The starting design was an antibody Fv modelled against a helix-turn-helix domain protein from Planococcaceae, whose sequence here may cover just one domain.

Target: MKKIQGIENLLIYLNSKECPMTEAQIRNLITLRTIPHSQPFGDMLIFDKDHIDWWVTEQRNQLSRLTE

Starting design: VH: EVQLVESGAEVKKPGSSVKVSCKASGGTSRRLILSWVRQAPGQGLEWMGRIDTSDDDTRYAQKFQGRVTITADESTSTAYMELSSLRSEDTAVYYCARTITLFFFFIIAYWGQGTTVTVSS VL: QSALTQPASVSGSLGQSVTISCTGTSSDDEGLDPSSWYQQHPGKAPNLMIYDEKRLRGVSNRFSGSKSGNTASLTISGLQAEDEADYYCSSDDDLTYQVFGGGTKLTVL

Here is the predicted structure of the unmutated complex.
Amino acid sequence: MKKIQGIENLLIYLNSKECPMTEAQIRNLITLRTIPHSQPFGDMLIFDKDHIDWWVTEQRNQLSRLTE
Amino acid sequence: EVQLVESGAEVKKPGSSVKVSCKASGGTSRRLILSWVRQAPGQGLEWMGRIDTSDDDTRYAQKFQGRVTITADESTSTAYMELSSLRSEDTAVYYCARTITLFFFFIIAYWGQGTTVTVSS
Amino acid sequence: QSALTQPASVSGSLGQSVTISCTGTSSDDEGLDPSSWYQQHPGKAPNLMIYDEKRLRGVSNRFSGSKSGNTASLTISGLQAEDEADYYCSSDDDLTYQVFGGGTKLTVL
């Protein structure tokens, strides 16, 4: 419920937040440590829903400051 | 709101090195990513590289790999760009610029005043 | 030699419209699509005008950006003397690197 497992599920969640992305974009954001995530075991990626919501809000706030 | 102040103009001889500083102030961002872009007289903009001052992660344009070193001091919010083995074609204005991350884009949003580096014998 | 191609110069008369194009190379992999437009007046640092197709705060609505395929266009309507400047497009390569077009000098007649 509070955790999103895997990039595919994150993409579905982000799309529901009007923030569609691609797997390649998410992997780049992870590599650059730009998007909140954890990788507790092997290739398993976990995203905390509250942290993702905060991150989306921060991106939108930055966009608003830049564009109006 | 964000201000970037670069060090003063430099005159250098071929074969030497130059180190330009860029001090950031203002703004409320919790992450400081500084890029370096140069512009030779009458020429276009050329991205050289960038540093994330929080962990010193650096990336360099392939053209400058091996000659450029970008460093930072997070405690003073200052980045440095050092270019070695200078040639006359390195004569240019060197801009520092603040890069911000917006979703999946890196955007060069704020620019310093530029530092003129002249390489002549 | 930029991976983003712009015309070297464009011109337009006062009050008219002009469009500046920026195209990624035909051999581009990894999406070298232009995403930003910068204006640079002589002796000044560049200034970000357009991100994606959105104007930055304080940018006149006479400036608009659009994209089609791997080509971005900057359109300036109602040309004024102060619009005379160099214009650069840019793209982020792999979210880590920036690439600038060669620049376009706009002359207002």
């Amino acid at each position: 419920m509070k955790k999103i497992q895997g990039i595919e599920n994150l993409l579905i969640y982000l799309n529901s937040k009007e923030c569609p992305m691609t797997e390649a974009q998410i992997r780049n954001l992870i590599t650059l440590r730009t998007i909140p995530h954890s990788q507790p075991f092997g290739d398993m990626l976990i995203f905390d829903k509250d942290h993702i919501d905060w991150w989306v809000t921060e991106q939108r706030n930055q966009l608003s400051r830049l564009t109006e | 709101e964000v201000q970037l102040v670069e060090s003063g103009a430099e005159v250098k001889k071929p074969g030497s090195s130059v180190k330009v500083s860029c001090k950031a102030s203002g703004g409320t961002s919790r992450r400081l990513i500084l890029s370096w872009v140069r512009q030779a007289p009458g020429q276009g903009l050329e991205w050289m590289g960038r540093i994330d001052t929080s962990d010193d992660d650096t990336r360099y344009a392939q053209k400058f790999q091996g000659r450029v070193t970008i460093t930072a001091d997070e405690s003073t919010s200052t980045a440095y760009m050092e270019l070695s083995s200078l040639r006359s074609e390195d004569t240019a204005v060197y801009y520092c610029a603040r890069t911000i991350t917006l979703f999946f884009f890196f955007i060069i949003a704020y620019w310093g005043q530029g530092t003129t580096v002249t390489v002549s014998s | 030699q930029s991976a983003l191609t712009q015309p070297a110069s464009v011109s337009g008369s006062l009050g008219q419209s002009v469009t500046i194009s920026c195209t990624g190379t035909s051999s581009d992999d990894e999406g070298l699509d232009p995403s930003s437009w910068y204006q640079q007046h002589p002796g000044k640092a560049p200034n970000l005008m357009i991100y994606d197709e959105k104007r930055l705060r304080g940018v006149s609505n006479r400036f608009s950006g659009s994209k089609s395929g791997n080509t971005a266009s900057l359109t300036i309507s109602g040309l004024q003397a102060e619009d005379e400047a160099d214009y650069y497009c840019s793209s982020d390569d792999d979210l880590t690197y920036q690439v600038f077009g060669g620049g376009t000098k706009l002359t207002v007649l």

Binder residues are marked HC (heavy chain) or LC (light chain) and numbered sequentially along each chain, not by an antibody scheme. CDR-H3 laid a largely hydrophobic stretch across the target, reaching the helix from Q25 to L32 and the helix from W55 to T67. CDR-L3 met the first of these and CDR-L2 the end of the second, while CDR-H1 and CDR-H2 sat by the loop at target R33. All structures and effects on binding were computed, not measured. Each variant was made from the best design so far, the incumbent, and compared with it.

## Variant 1: LC position 96

The mutation was T to I at LC position 96, a CDR-L3 site with no steady target contact. It was predicted to be neutral and was not kept. The isoleucine could not be placed with confidence.

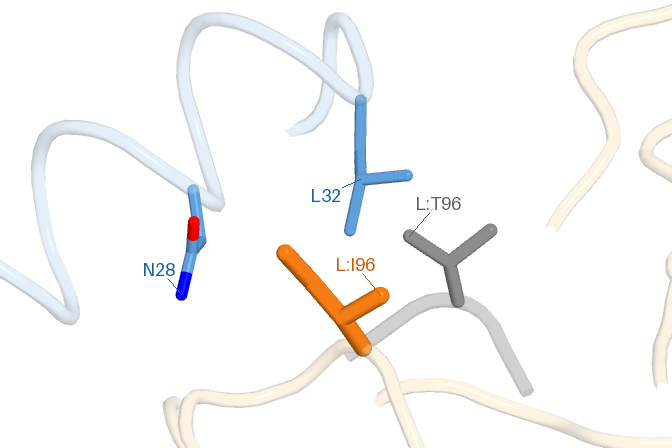
T to I at LC position 96 near target N28 and L32, with the old side chain gray, the new one orange and target residues blue. These views use one predicted model apiece and draw its polar contacts as dashes; only those that persist from model to model count as bonds in the text.

## Variant 2: LC position 57

R to W at LC position 57 replaced a CDR-L2 arginine that hydrogen-bonded to the backbone of target R65, paired backbone to backbone with L66 and rested against E68. Predicted affinity fell, so the arginine stayed. The tryptophan's placement was uncertain, but a rigid ring probably could not reproduce the arginine's flexible reach to the end of the helix.

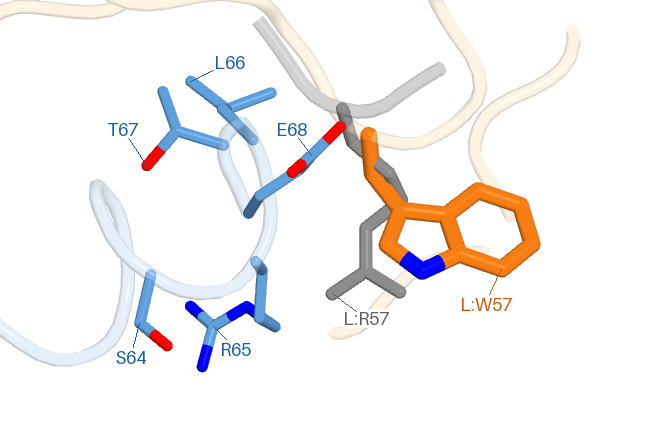
R to W at LC position 57, with target S64 through E68.

## Variant 3: LC position 95

In CDR-L3, L to N at LC position 95 changed a side chain lying against target N28 and L29. The variant was expected to be a weaker binder and was dropped. No reliable geometry emerged for the asparagine, though a polar amide would plausibly be a poorer partner for target L29.

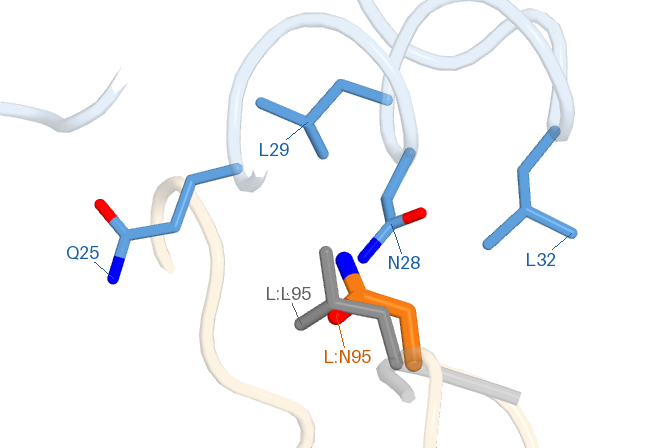
L to N at LC position 95, with target Q25, N28, L29 and L32.

## Variant 4: HC position 30

R to W at HC position 30 altered a CDR-H1 residue that had no consistent contact with the target. The mutation was expected to hurt, and the incumbent stood. With the tryptophan's position unresolved, the contacts did not explain the loss.

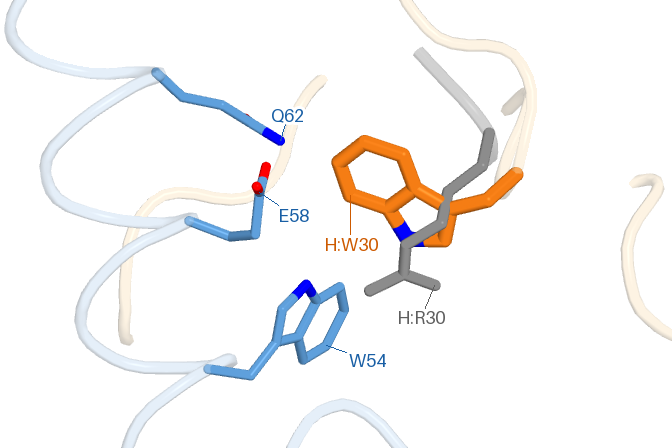
R to W at HC position 30, with target W54, E58 and Q62.

## Variant 5: HC position 31

R to K at HC position 31 exchanged an arginine that hydrogen-bonded to the backbone of target L32 and R33, close to the like charge of R33. Predicted affinity held about level, and the arginine was retained. The lysine kept the bond to target L32 and leaned on L32 and T34, perhaps making up for the missing bond to R33.

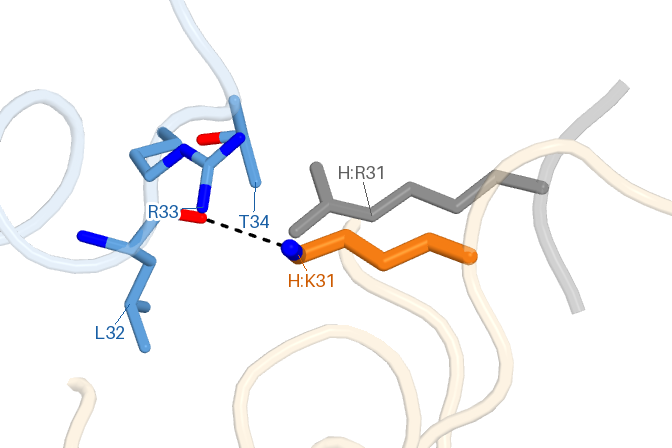
R to K at HC position 31, with target L32, R33 and T34.

## Variant 6: HC position 101

T to S at HC position 101 took a methyl group from a CDR-H3 residue touching target T34. This was predicted to be neutral and was left out. The serine's contacts were uncertain, but the result suggested that the methyl contributed little.

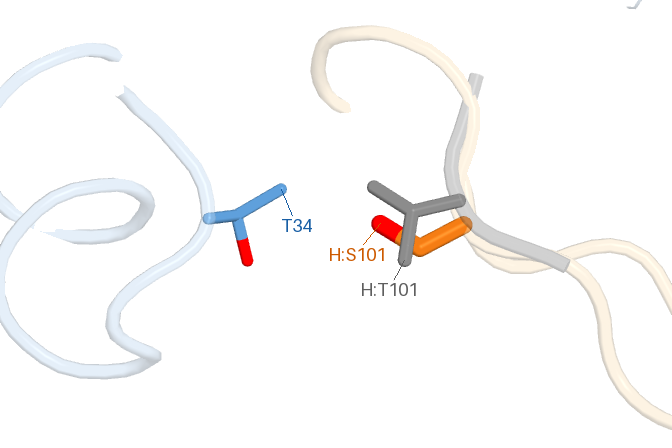
T to S at HC position 101, with target T34.

## Variant 7: HC position 55

D to W at HC position 55 removed a CDR-H2 aspartate that lay against target R33 and formed a salt bridge with it. The change was expected neither to help nor to hurt, so the aspartate remained. The tryptophan had no dependable placement. The salt bridge may have been worth little, as is common for ion pairs exposed to water.

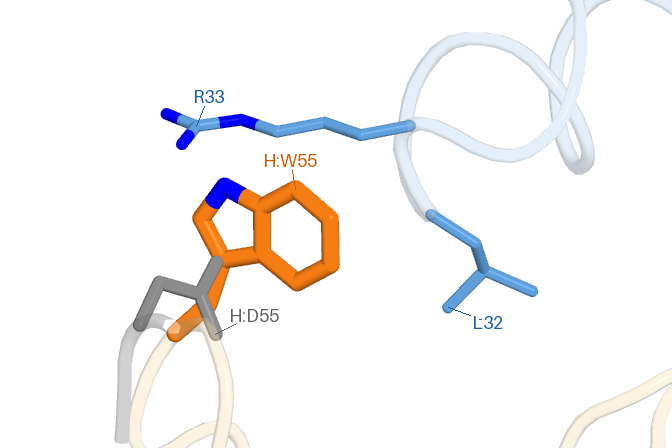
D to W at HC position 55, with target L32 and R33.

## Variant 8: HC position 104

F to A at HC position 104 removed a CDR-H3 ring that contacted target M21 and Q25. Predicted affinity rose, and the variant became the incumbent. The alanine touched only target Q25. Elsewhere, HC R31 no longer sat near the like charge of target R33, and HC D55 lost its packing and salt bridge with that residue. The smaller side chain may have let the binder settle more comfortably, although the contacts alone did not establish the cause.

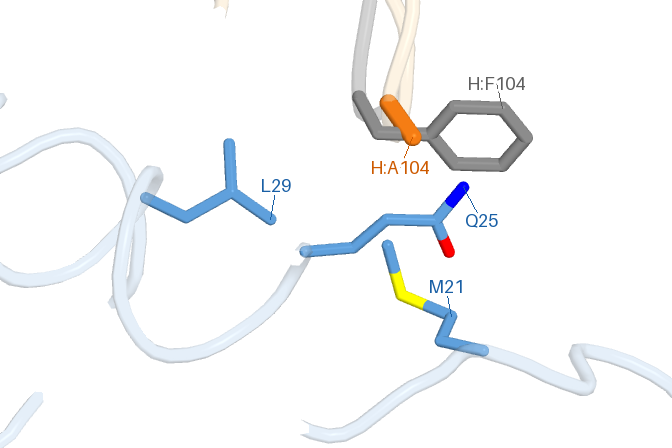
F to A at HC position 104, with target M21, Q25 and L29.

## Variant 9: HC position 101

T to L at HC position 101 replaced a threonine that now only grazed target T34, Q59 and Q62. The mutation was predicted to be beneficial and was carried forward. The leucine packed against target L29 and T34, while HC F103 lost contact with target W55. A longer aliphatic side chain probably reached hydrophobic surface at L29 that the threonine had left uncovered.

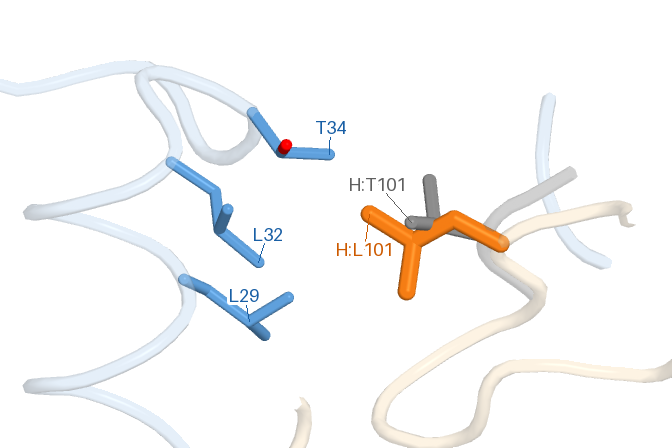
T to L at HC position 101, with target L29, L32 and T34.

## Variant 10: HC position 102

L to I at HC position 102 moved the branch point of a CDR-H3 side chain resting on target Q59, Q62 and L63. Expected to be a stronger binder, this variant took over as incumbent. The isoleucine kept target Q62 and L63 but left Q59, and HC F103 regained target W55. The benefit may therefore have come from how the neighbouring ring was seated.

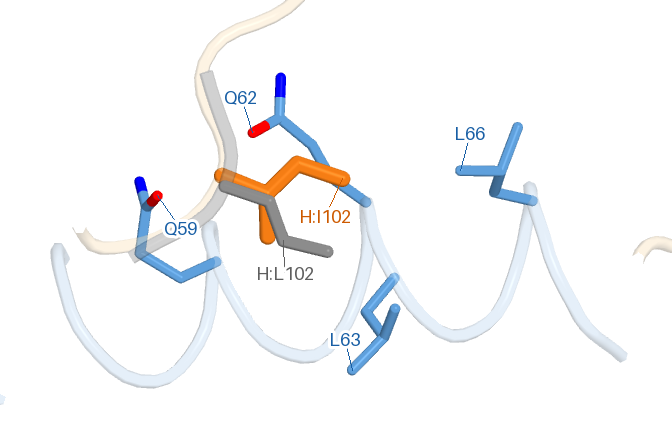
L to I at HC position 102, with target Q59, Q62, L63 and L66.

## Variant 11: LC position 56

In CDR-L2, L to A at LC position 56 shortened a side chain packed against target L66. Predicted affinity fell, and the leucine was kept. The alanine only brushed target L66 and T67, so the likely cost was the loss of hydrophobic packing between the leucines.

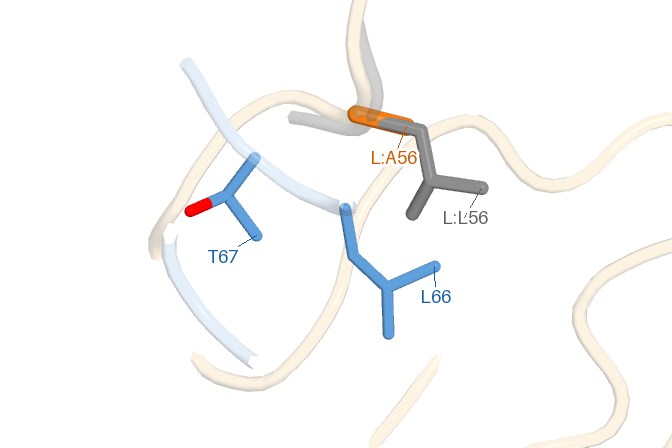
L to A at LC position 56, with target L66 and T67.

## Variant 12: HC position 101

L to Y at HC position 101 put an aromatic ring in place of the leucine on target L29 and T34. It was predicted to be strongly deleterious and was discarded. The tyrosine lay against target L32 instead, and a hydrogen bond gained between HC R31 and the backbone of target R33 did not compensate. The ring was probably too large for the space the leucine had filled.

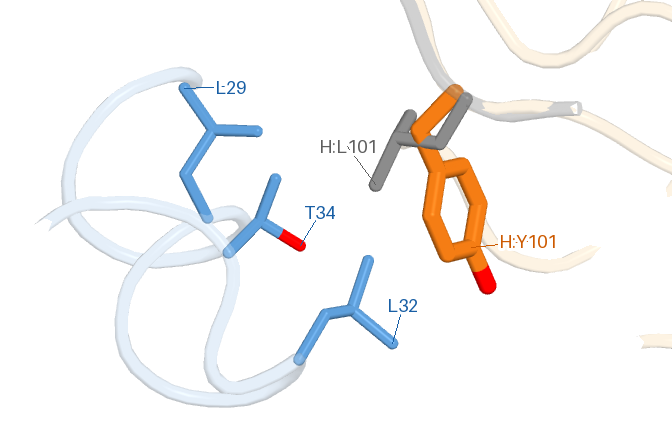
L to Y at HC position 101, with target L29, L32 and T34.

## Variant 13: HC position 30

R to S at HC position 30 trimmed an arginine that still had no lasting target contact. Predicted affinity was essentially unchanged, and the incumbent stayed. The serine made no steady contact either, and a new hydrogen bond from HC S54 to target R33 brought no evident gain. Since the arginine seemed dispensable, the earlier loss with tryptophan probably reflected the added ring rather than the missing charge.

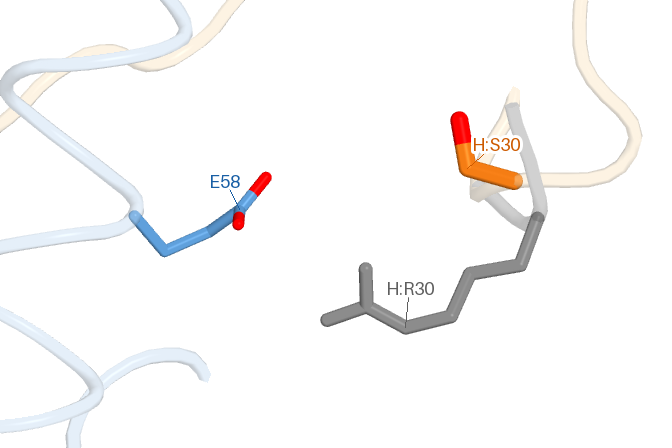
R to S at HC position 30, with target E58.

## Variant 14: HC position 103

F to Q at HC position 103 changed a CDR-H3 residue that nestled among target C19, W55, Q59 and R60 and hydrogen-bonded through its backbone to Q59. The variant was expected to be a much weaker binder and was not kept. The glutamine preserved the backbone bond but packed only against target Q59. That pointed to the ring's broad nonpolar contact as the main contribution here.

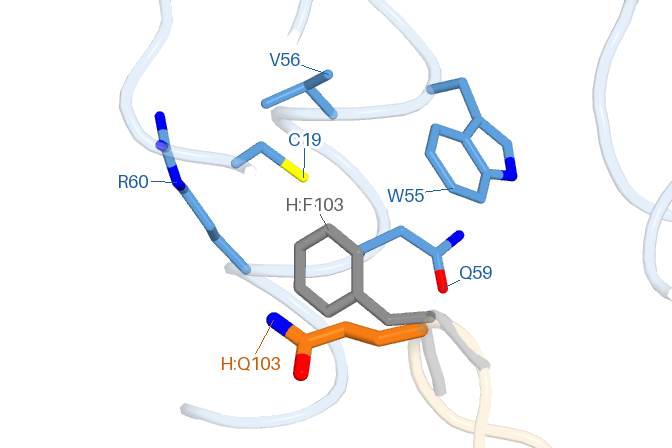
F to Q at HC position 103, with target C19, W55, V56, Q59 and R60.

## Variant 15: HC position 102

I to N at HC position 102 swapped the isoleucine on target Q62 and L63 for a small amide. The mutation was expected to help and joined the incumbent. The asparagine hydrogen-bonded to target Q62 and to the backbone of Q59. These glutamines offered polar partners that the leucine and isoleucine side chains could not satisfy, which likely outweighed the packing given up.

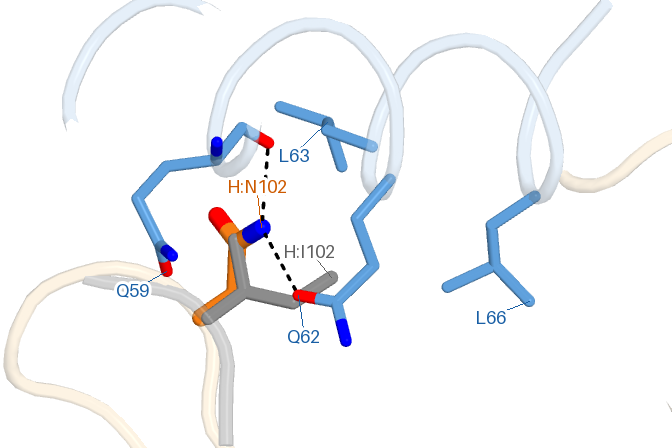
I to N at HC position 102, with target Q59, Q62, L63 and L66.

## Variant 16: LC position 53

E to T at LC position 53 removed a negative charge from a CDR-L2 site without stable target contact. It was predicted to be neutral and was not adopted. The threonine did not engage the target either, presumably because the site was too far away.

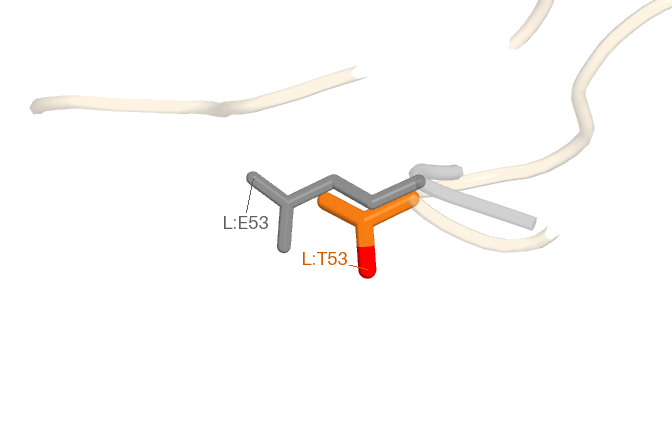
E to T at LC position 53, with no target residue close enough to be drawn.

## Variant 17: LC position 96

T to L at LC position 96 replaced a threonine that still made no regular contact with the target. Predicted affinity hardly moved, leaving the incumbent in place. The leucine found no steady partner. Together with the isoleucine result, this suggested that extra hydrophobic surface had nothing to cover here.

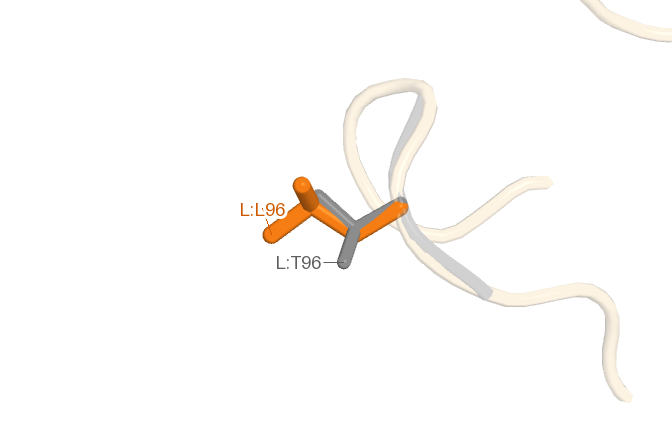
T to L at LC position 96, with no target residue near enough to be shown.

## Variant 18: HC position 100

I to L at HC position 100 reshaped a CDR-H3 side chain in contact with target Q62. The variant was expected to bind about as well as the incumbent and was set aside. The leucine met target L66 instead, while LC L95 lost contact with target L29. The gains and losses may simply have cancelled.

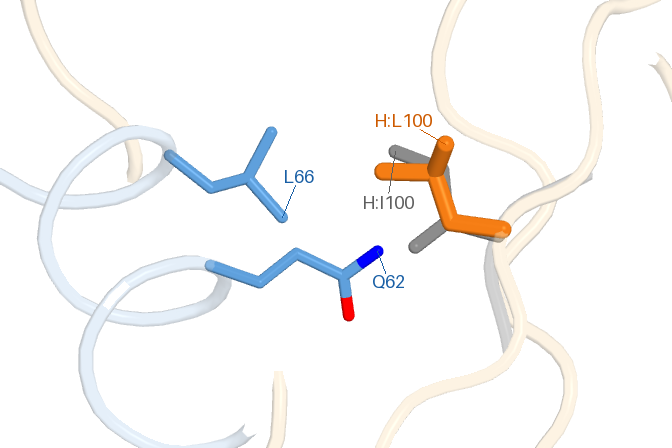
I to L at HC position 100, with target Q62 and L66.

## The resulting design

The best design was variant 15: VH: EVQLVESGAEVKKPGSSVKVSCKASGGTSRRLILSWVRQAPGQGLEWMGRIDTSDDDTRYAQKFQGRVTITADESTSTAYMELSSLRSEDTAVYYCARTILNFAFFIIAYWGQGTTVTVSS VL: QSALTQPASVSGSLGQSVTISCTGTSSDDEGLDPSSWYQQHPGKAPNLMIYDEKRLRGVSNRFSGSKSGNTASLTISGLQAEDEADYYCSSDDDLTYQVFGGGTKLTVL

It differed from the start only in CDR-H3, by T to L at HC position 101, L to N at HC position 102 (by way of I) and F to A at HC position 104. It was expected to be a much stronger binder than the starting design, although its interface was modelled with only moderate confidence. In that structure HC F103 also reached target V56, HC I107 lay against target L66, and the salt bridge between HC D55 and target R33 was present again.

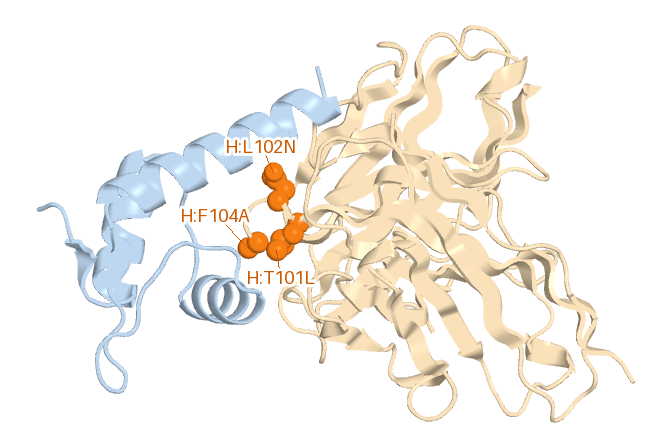
The whole final complex, with the target pale blue, the binder pale orange and the side chains that differ from the start as orange spheres.

## What the predictions favored

The predictions favored a CDR-H3 matched to the target position by position. HC 103 did best with its phenylalanine on the patch around target C19, W55, Q59 and R60, and HC 101 with a medium aliphatic side chain reaching target L29 and T34. At HC 102 they preferred a small amide that hydrogen-bonded to target Q59 and Q62, and at HC 104 alanine over phenylalanine.

On the light chain, they favored keeping LC L56 against target L66, LC R57 hydrogen-bonded to the end of that helix, and LC L95 against target N28 and L29. The mutations tried at HC 31, 55 and 100 and at LC 53 and 96 made little predicted difference.

The changes most worth avoiding, by these predictions, were tyrosine at HC 101 and glutamine at HC 103. Shortening LC L56, making LC L95 polar and putting tryptophan at LC 57 or HC 30 were also disfavored. Overall, the modelled interface rewarded well-fitted nonpolar side chains on the target's hydrophobic patches and hydrogen-bonding partners for its glutamines and backbone, while none of the added aromatic rings helped.